# Side-chain changes in a helical minibinder against a DUF4194 protein

The target was a protein containing DUF4194, a domain of unknown function. Its binding site was largely helical, with nonpolar side chains bordered by polar and charged ones.

Target sequence: MTDTATLGAAQDEAPGDGAFVEPAAMEDDLGELFPGDRGVLDPAVRRVLVHLLQRRFVLADRNREEWTALLDNQQLVESRLNDLFVRLVIDHDRGVAYKQQVRSDELDVPILLRDAAYTRSETLVLVHLRTVYQRESAAGEPAARVDIEDVEQTVMSYFADADGDTAKRQRLIRKAMDRLARDGIVDEETTGRFRISPLVEIVLSAEKLRELRDWLRDRSGADDTGGIAAGEDEDEEGDDEPQEEEL

Starting binder: RRRRRDRDREILEIIIVLIEFLEDSKEDLEEEMERSGSGSSPEGERAREAIRELEELIEIFRELLEDFMDR

Backbone model:
């Protein structure tokens, strides 16, 4: 007997309004996939959404099941990504789907997706891969491929010779290829032979190259006020010994 | 002062290398189009679009190079 009479003598347990029955779930609880699930998307659509969040890219020729499910449910998936301030981009010609972060100063958008920054070596490898991809596509090849030795030879031929360290350059190029493979831009089909994804034209777009141009301008152009306008204010500070900086 | 000179030299080298890559890419595509004779095919149209994009990028970096050399 749980006597709550310490709260008072009045026991108006039910002034005629009976006991409250716990309501049955008010919605389509029969669609719950796990206890407490309030999601509304079918499991297949949820898996597509998760894969898009986990991956940089979804490719028609490597992720065929996911690609088909994405196209069949595009508006639902896009709506959920838009709730996260993320755009869905589908390039049907290249068979690629990917995400873009919405940026707006007016909306003060929290940044969920961070852009991948590529090093100098990674950028040069990307430019070479893009060239091979475009050339073989123009020749009608169903897939573009490259051997690691060809990548090394080509990219090394464009490095400035002042550094002269061939072994370090080769390591940087191989490290770049490993990074690009992890990003899905290349796929190693056999040791040292890679298939080039259409992604190479998306990650190294004309817009990205213009951003690189602007970055290079900023590193040099900020100094254009000094020279001739200052007359012969040359510094006569002494020379320093030759130094070599690697990596 | 010495670090600025080294930085400017590295930037100049990067610009030159990028221009060389883009020019070589364009030449490769032009040679492939001539060899294939692919007129109005989807492959030919993509190659022509790529060539136009490369021409624009080459001009952009050549203008950057000229600005840099005029300093």
């Amino acid at each position: 007997m749980t006597d709550t009479a310490t709260l008072g003598a009045a026991q108006d347990e039910a002034p005629g309004d009976g006991a409250f029955v716990e309501p049955a779930a008010m919605e389509d609880d029969l669609g719950e996939l796990f206890p407490g699930d309030r999601g509304v998307l079918d499991p297949a659509v949820r898996r597509v959404l998760v894969h898009l969040l986990q991956r940089r890219f979804v490719l028609a020729d490597r992720n065929r099941e996911e690609w088909t499910a994405l196209l069949d449910n595009q508006q639902l998936v896009e709506s959920r990504l838009n709730d996260l301030f993320v755009r869905l981009v589908i390039d049907h010609d290249r068979g690629v789907a990917y995400k873009q972060q919405v940026r707006s100063d007016e909306l003060d958008v929290p940044i969920l997706l961070r852009d991948a920054a590529y090093t100098r070596s990674e950028t040069l490898v990307l430019v070479h891969l893009r060239t091979v991809y475009q050339r073989e596509s123009a020749a009608g090849e169903p897939a573009a491929r490259v051997d690691i030795e060809d990548v090394e030879q080509t990219v090394m031929s464009y490095f400035a010779d002042a550094d002269g360290d061939t072994a370090k350059r080769q390591r940087l190029i191989r490290k770049a290829m490993d990074r690009l493979a992890r990003d899905g831009i290349v796929d190693e089909e056999t040791t040292g032979r890679f298939r080039i994804s259409p992604l190479v034209e998306i990650v190294l777009s004309a817009e990205k190259l213009r951003e690189l141009r602007d970055w290079l301008r900023d590193r040099s152009g900020a100094d254009d006020t000094g020279g001739i306008a200052a007359g012969e204010d040359e510094d006569e500070e002494g020379d320093d010994e030759p130094q070599e900086e690697e990596l | 002062r010495r670090r600025r000179r080294d930085r400017d030299r590295e930037i100049l080298e990067i610009i030159i290398v990028l221009i060389e890559f883009l020019e070589d890419s364009k030449e490769d595509l032009e040679e492939e189009m001539e060899r294939s004779g692919s007129g109005s095919s989807p492959e030919g149209e993509r190659a022509r679009e790529a060539i136009r994009e490369l021409e624009e990028l080459i001009e952009i970096f050549r203008e950057l190079l000229e600005d840099f050399m005029d300093r």

All structures and effects on binding were computed, and none was measured. Residues numbered up to 71 belong to the two-helix binder, and all higher numbers below refer to the target. Each design was made from the running best and compared with it.

## Design 1: Val17Gly

With Val17Gly, the modelled interface deteriorated. Valine in the first helix had packed against Leu124 and Tyr158, whereas the variant had no reliable binding pose. Glycine probably left this hydrophobic patch uncovered and may have loosened the helix.

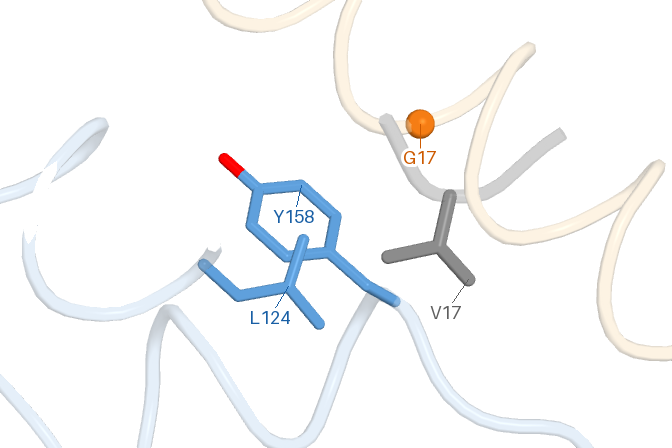
Val17Gly near Leu124 and Tyr158, with the old side chain in gray, the new in orange and target residues in blue. Dashes in these pictures mark polar contacts in a single prediction; the discussion ignores those that don't recur across predictions.

## Design 2: Ile15Arg

Ile15Arg was predicted to weaken binding. Isoleucine had only grazed Leu216, so lost contact hardly explained why the variant could not be placed confidently. A positive charge may have been unwelcome near this arginine-rich target helix.

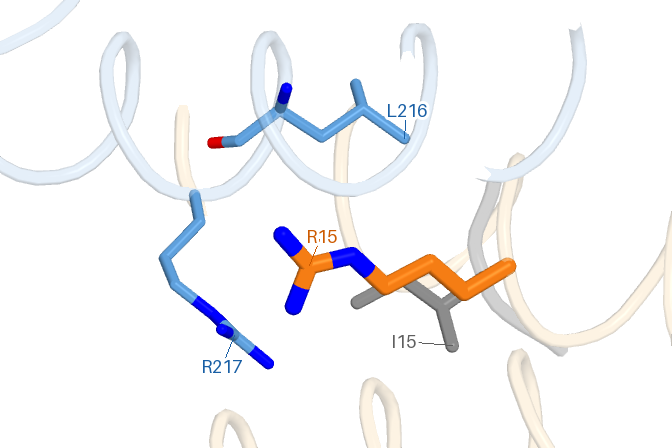
Ile15Arg beside Leu216 and Arg217.

## Design 3: Arg4Lys + Glu53Ala

Arg4Lys + Glu53Ala gave a poorer modelled interface. Arg4 had formed a salt bridge with Asp223, while Glu53, in the second helix, had paired with Arg130 and touched Ala206. The new pose was uncertain. Lysine retains a charge and alanine does not, but neither change was tested alone.

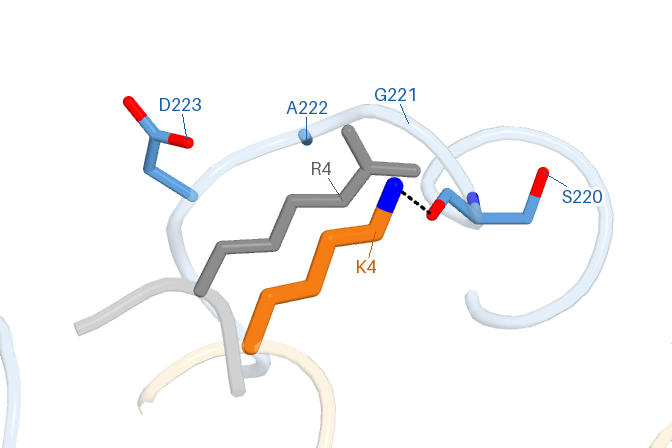
Arg4Lys with target residues Ser220 to Asp223.

## Design 4: Leu18Pro + Phe61Val

Leu18Pro + Phe61Val left predicted binding about the same, and the starting binder remained the running best. The pose shifted: Pro18 met Leu124 and Tyr158 where leucine had met Leu212, and Val61 only brushed Leu209 where phenylalanine had packed against Leu209 and Arg213. New contacts with Trp215 and an Asp8–Arg219 salt bridge may have offset the losses, although proline usually strains a helix.

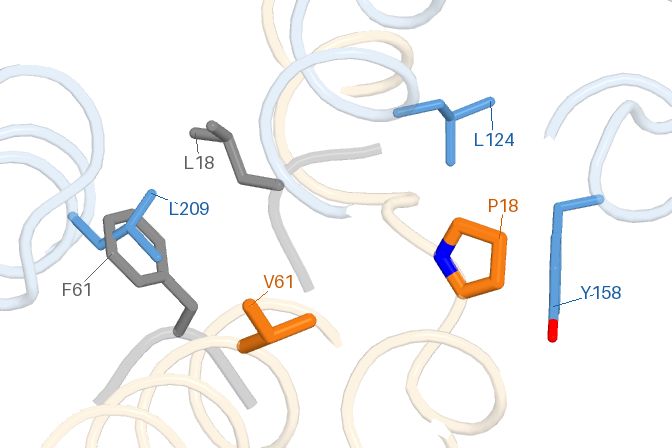
Leu18Pro + Phe61Val near Leu124, Tyr158 and Leu209, with the old binder superimposed on the new pose.

## Design 5: Ser25Asp

The modelled interface deteriorated with Ser25Asp. Serine in the first helix had sat against Thr131 and hydrogen-bonded to it, but the variant found no dependable pose. The space may have been too tight for a larger side chain.

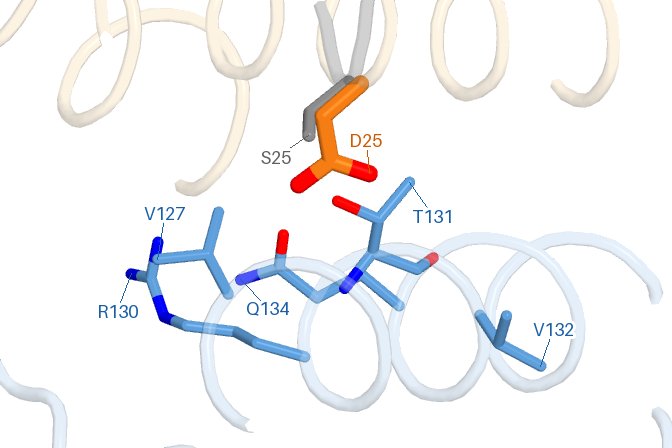
Ser25Asp overlaid on the earlier pose, near Arg130, Thr131 and Gln134.

## Design 6: Asp28Gln

Asp28Gln improved the modelled interface and became the running best. A salt bridge from the first helix to Arg135 gave way to a hydrogen bond with the same residue. Glutamine is longer and more helix-friendly than aspartate, which may have outweighed the lost charge pairing.

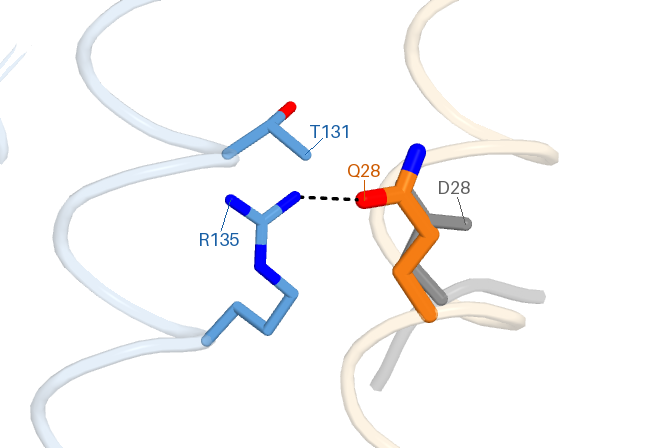
Asp28Gln beside Thr131 and Arg135.

## Design 7: Val17Trp

Val17Trp was expected to make a much weaker binder. Valine's packing on Leu124 and Tyr158 was replaced by no credible pose. Together with the glycine result, this suggested a hydrophobic space that needed filling but could not hold a bulky indole ring.

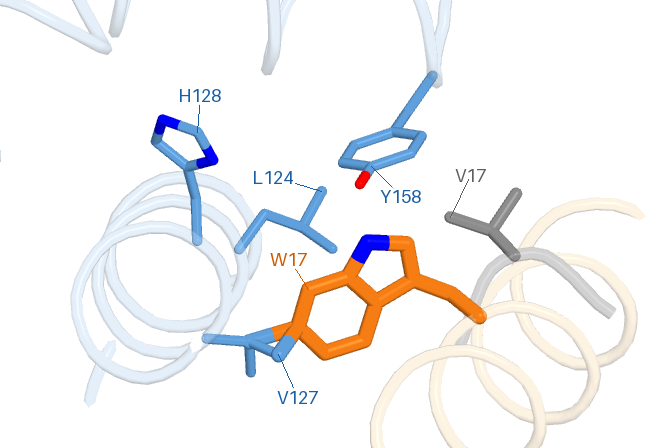
Val17Trp among Leu124, Val127, His128 and Tyr158.

## Design 8: Phe21His

Phe21His sharply worsened the modelled interface. Phenylalanine had reached from the first helix into a pocket lined by Leu124, Val127, His128, Thr154 and Tyr158. The variant could not be positioned reliably, plausibly because histidine was too polar for these surroundings.

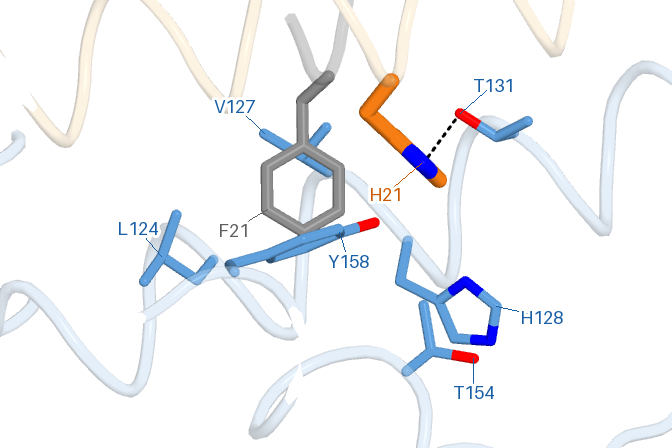
Phe21His near Leu124, Val127, His128, Thr154 and Tyr158.

## Design 9: Ser25Gln

Predicted binding fell steeply with Ser25Gln. In the running best, serine had hydrogen-bonded to both Thr131 and Gln134. Glutamine can also form hydrogen bonds, yet no convincing pose emerged, which again pointed to limited room.

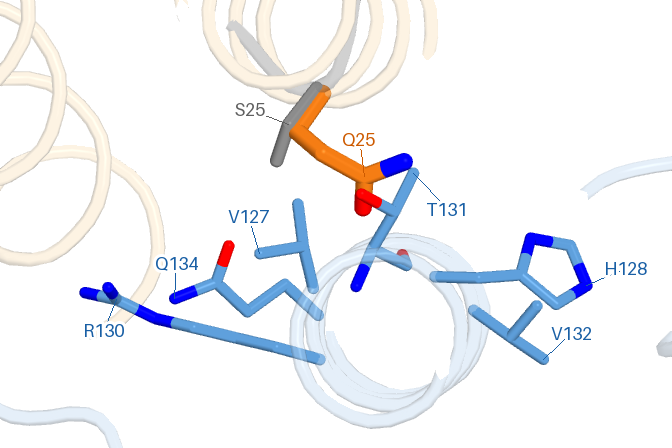
Ser25Gln overlaid on the earlier pose, near Thr131 and Gln134.

## Design 10: Leu29Gly + Ser36Ile

Leu29Gly + Ser36Ile caused a large deterioration in the modelled interface. Late in the first helix, Leu29 had rested on Gln134 and Ser36 had skimmed Ala138. The variant's placement was unresolved. Lost leucine packing and a more flexible helix were plausible causes, although Ile36 could also have contributed.

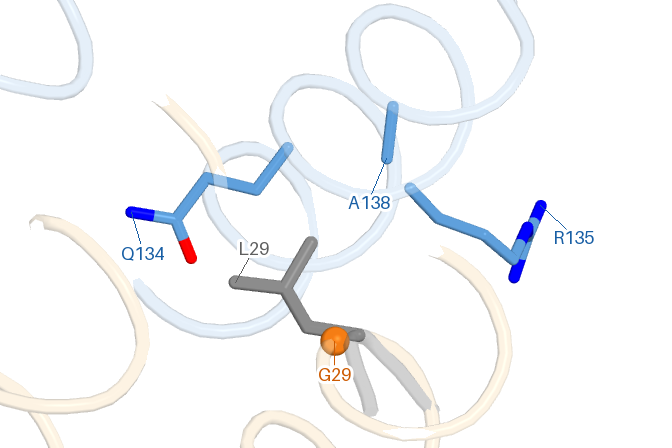
Leu29Gly overlaid on the earlier pose, near Gln134, Arg135 and Ala138.

## Design 11: Arg3His + Ser25Leu

Arg3His + Ser25Leu was predicted to bind far more weakly, and it had no well-defined pose. Arg3 had made no lasting target contact, so suspicion fell on position 25. Leucine there added bulk and could not reproduce serine's hydrogen bonds to Thr131 and Gln134.

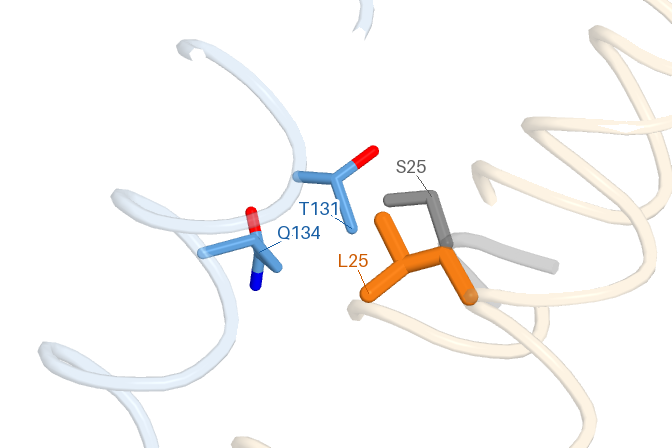
Ser25Leu beside Thr131 and Gln134.

## Design 12: Glu20Ile + Glu32Lys

The modelled interface was much poorer with Glu20Ile + Glu32Lys. Along the first helix, Glu20 had lain against Tyr158, and Glu32 against Arg135, Ala138 and Ala139. No trustworthy pose remained. Lys32 may have been repelled by Arg135, but its effect could not be separated from that of Ile20.

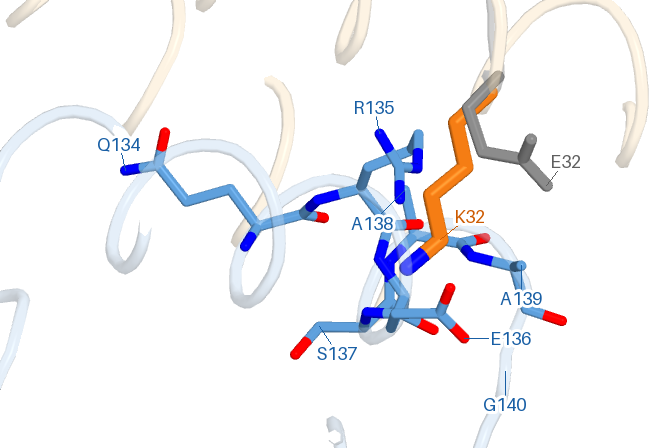
Glu32Lys overlaid on the earlier pose, near Arg135, Ala138 and Ala139.

## Design 13: Val17Ile + Phe21Met

Val17Ile + Phe21Met was expected to be a stronger binder and became the running best. Ile17 kept Leu124 and Tyr158 and also reached Phe159. Met21 retained Leu124, Val127 and Tyr158, exchanging His128 and Thr154 for Val155.

The pose shifted, bringing Ile14 and Leu18 onto Leu124 while Leu29 left Gln134. A slightly larger aliphatic group beside a flexible nonpolar one may have fitted the patch more closely, though neither could be credited alone.

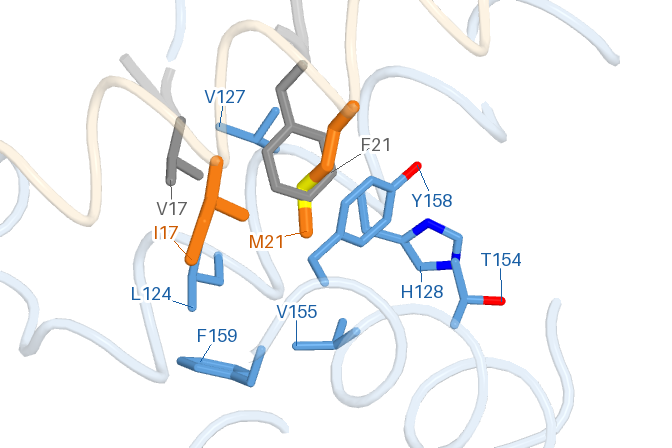
Val17Ile + Phe21Met among Leu124, Val127, Val155, Tyr158 and Phe159.

## Design 14: Glu63Met

With Glu63Met, the modelled interface deteriorated markedly. Methionine in the second helix still packed on Arg213 but could not keep glutamate's salt bridge to it, and Ala50 lost contact with Gln134. The charge pair may have helped seat this helix.

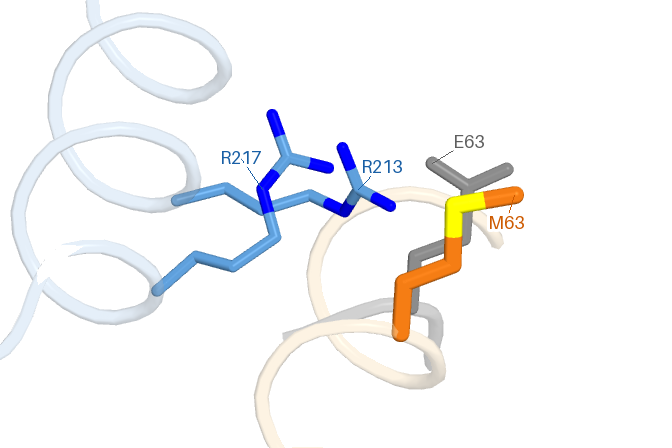
Glu63Met beside Arg213 and Arg217.

## Design 15: Ile17Ser + Arg71Lys

Ile17Ser + Arg71Lys was expected to be a far weaker binder. Ser17 hydrogen-bonded to the Tyr158 backbone in place of isoleucine's packing on Leu124, Tyr158 and Phe159. At the C-terminus, Arg71 had lain near the like-charged Arg219, whereas Lys71 bonded to the Leu216 backbone and touched Arg217.

The Ala50–Gln134 contacts and Glu63–Arg213 packing also disappeared. Lost hydrophobic coverage at position 17 seemed the likelier cause, consistent with Val17Gly.

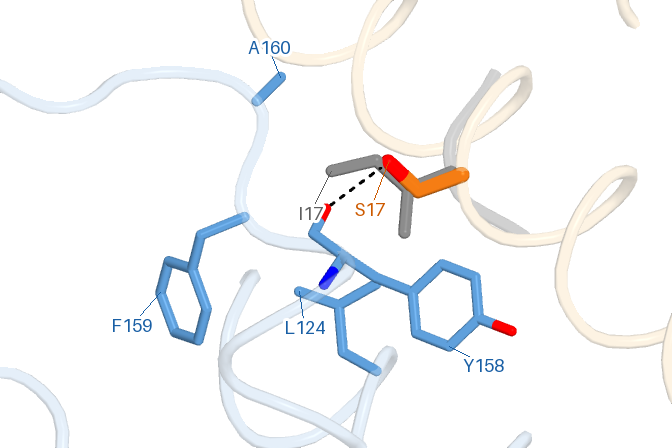
Ile17Ser near Leu124, Tyr158 and Phe159.

## Design 16: Leu57Tyr + Ile60Met

The modelled interface improved with Leu57Tyr + Ile60Met, which became the running best. Leu57 had touched Arg130 and Ala206, whereas tyrosine packed on Ala206 and Leu209 and hydrogen-bonded to the Ala206 backbone. Met60 kept Leu209 and Arg210 and traded Ala206 for Arg213.

The binder shifted, restoring the Ser25–Thr131 hydrogen bond and Leu29–Gln134 packing, while Leu18 left Thr123 and Val127. The two longer side chains may jointly have anchored the second helix better.

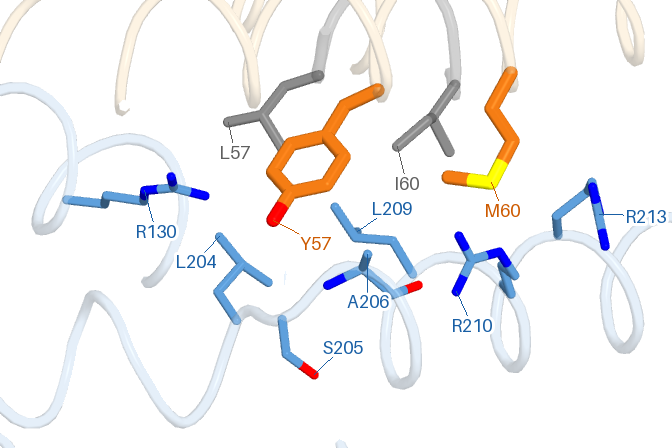
Leu57Tyr + Ile60Met near Arg130, Ala206, Leu209, Arg210 and Arg213.

## Design 17: Asp6Lys + Glu10Arg

Asp6Lys + Glu10Arg made little difference to predicted binding and was not retained. Arg10 placed a like charge near Arg120, where glutamate had formed a salt bridge. Asp6 had lacked a steady partner, whereas Lys6 grazed Glu236, Glu237 and Asp239 in the target's acidic tail. This attraction and new Glu13–Phe159 packing may have compensated.

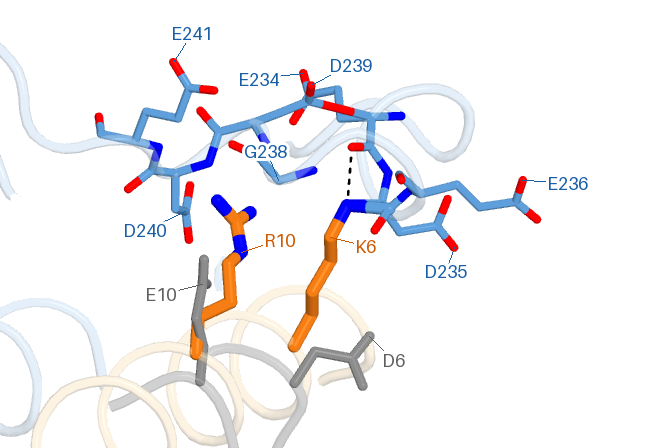
Asp6Lys + Glu10Arg with acidic target residues including Glu234, Glu236 and Asp239.

## Final design and target preferences

Design 16 was the best overall, carrying Val17Ile + Phe21Met + Asp28Gln + Leu57Tyr + Ile60Met. Its complex was modelled with confidence, and it was predicted to bind far better than the starting binder.

Final sequence: RRRRRDRDREILEIIIILIEMLEDSKEQLEEEMERSGSGSSPEGERAREAIRELEEYIEMFRELLEDFMDR

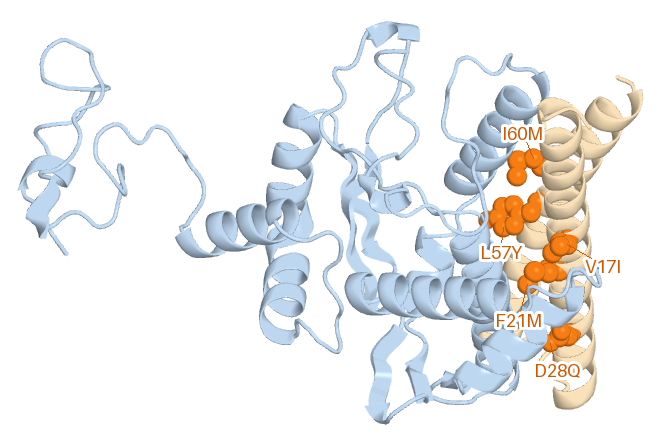
The final complex, with the target in pale blue, the binder in pale orange and side chains that differ from the start as orange spheres.

The predictions favored nonpolar side chains at binder positions 17 and 21 against the target's Leu124–Tyr158 patch, with isoleucine and methionine the best pair tried. They also favored a small serine at 25 beside Thr131 and glutamine at 28 facing Arg135. On the second helix, tyrosine at 57 with methionine at 60 suited the surface from Ala206 to Arg213. Ile11, Ile14, Phe61 and Leu64 extended the modelled packing, and Glu53 and Glu56 paired with Arg130 and Arg210.

The predictions argued against glycine, tryptophan or probably serine at 17, histidine at 21, larger residues at 25, arginine at 15 and replacing Glu63 with methionine. More tentatively, since they were changed only in pairs, Glu20, Leu29, Glu32 and Glu53 appeared worth keeping.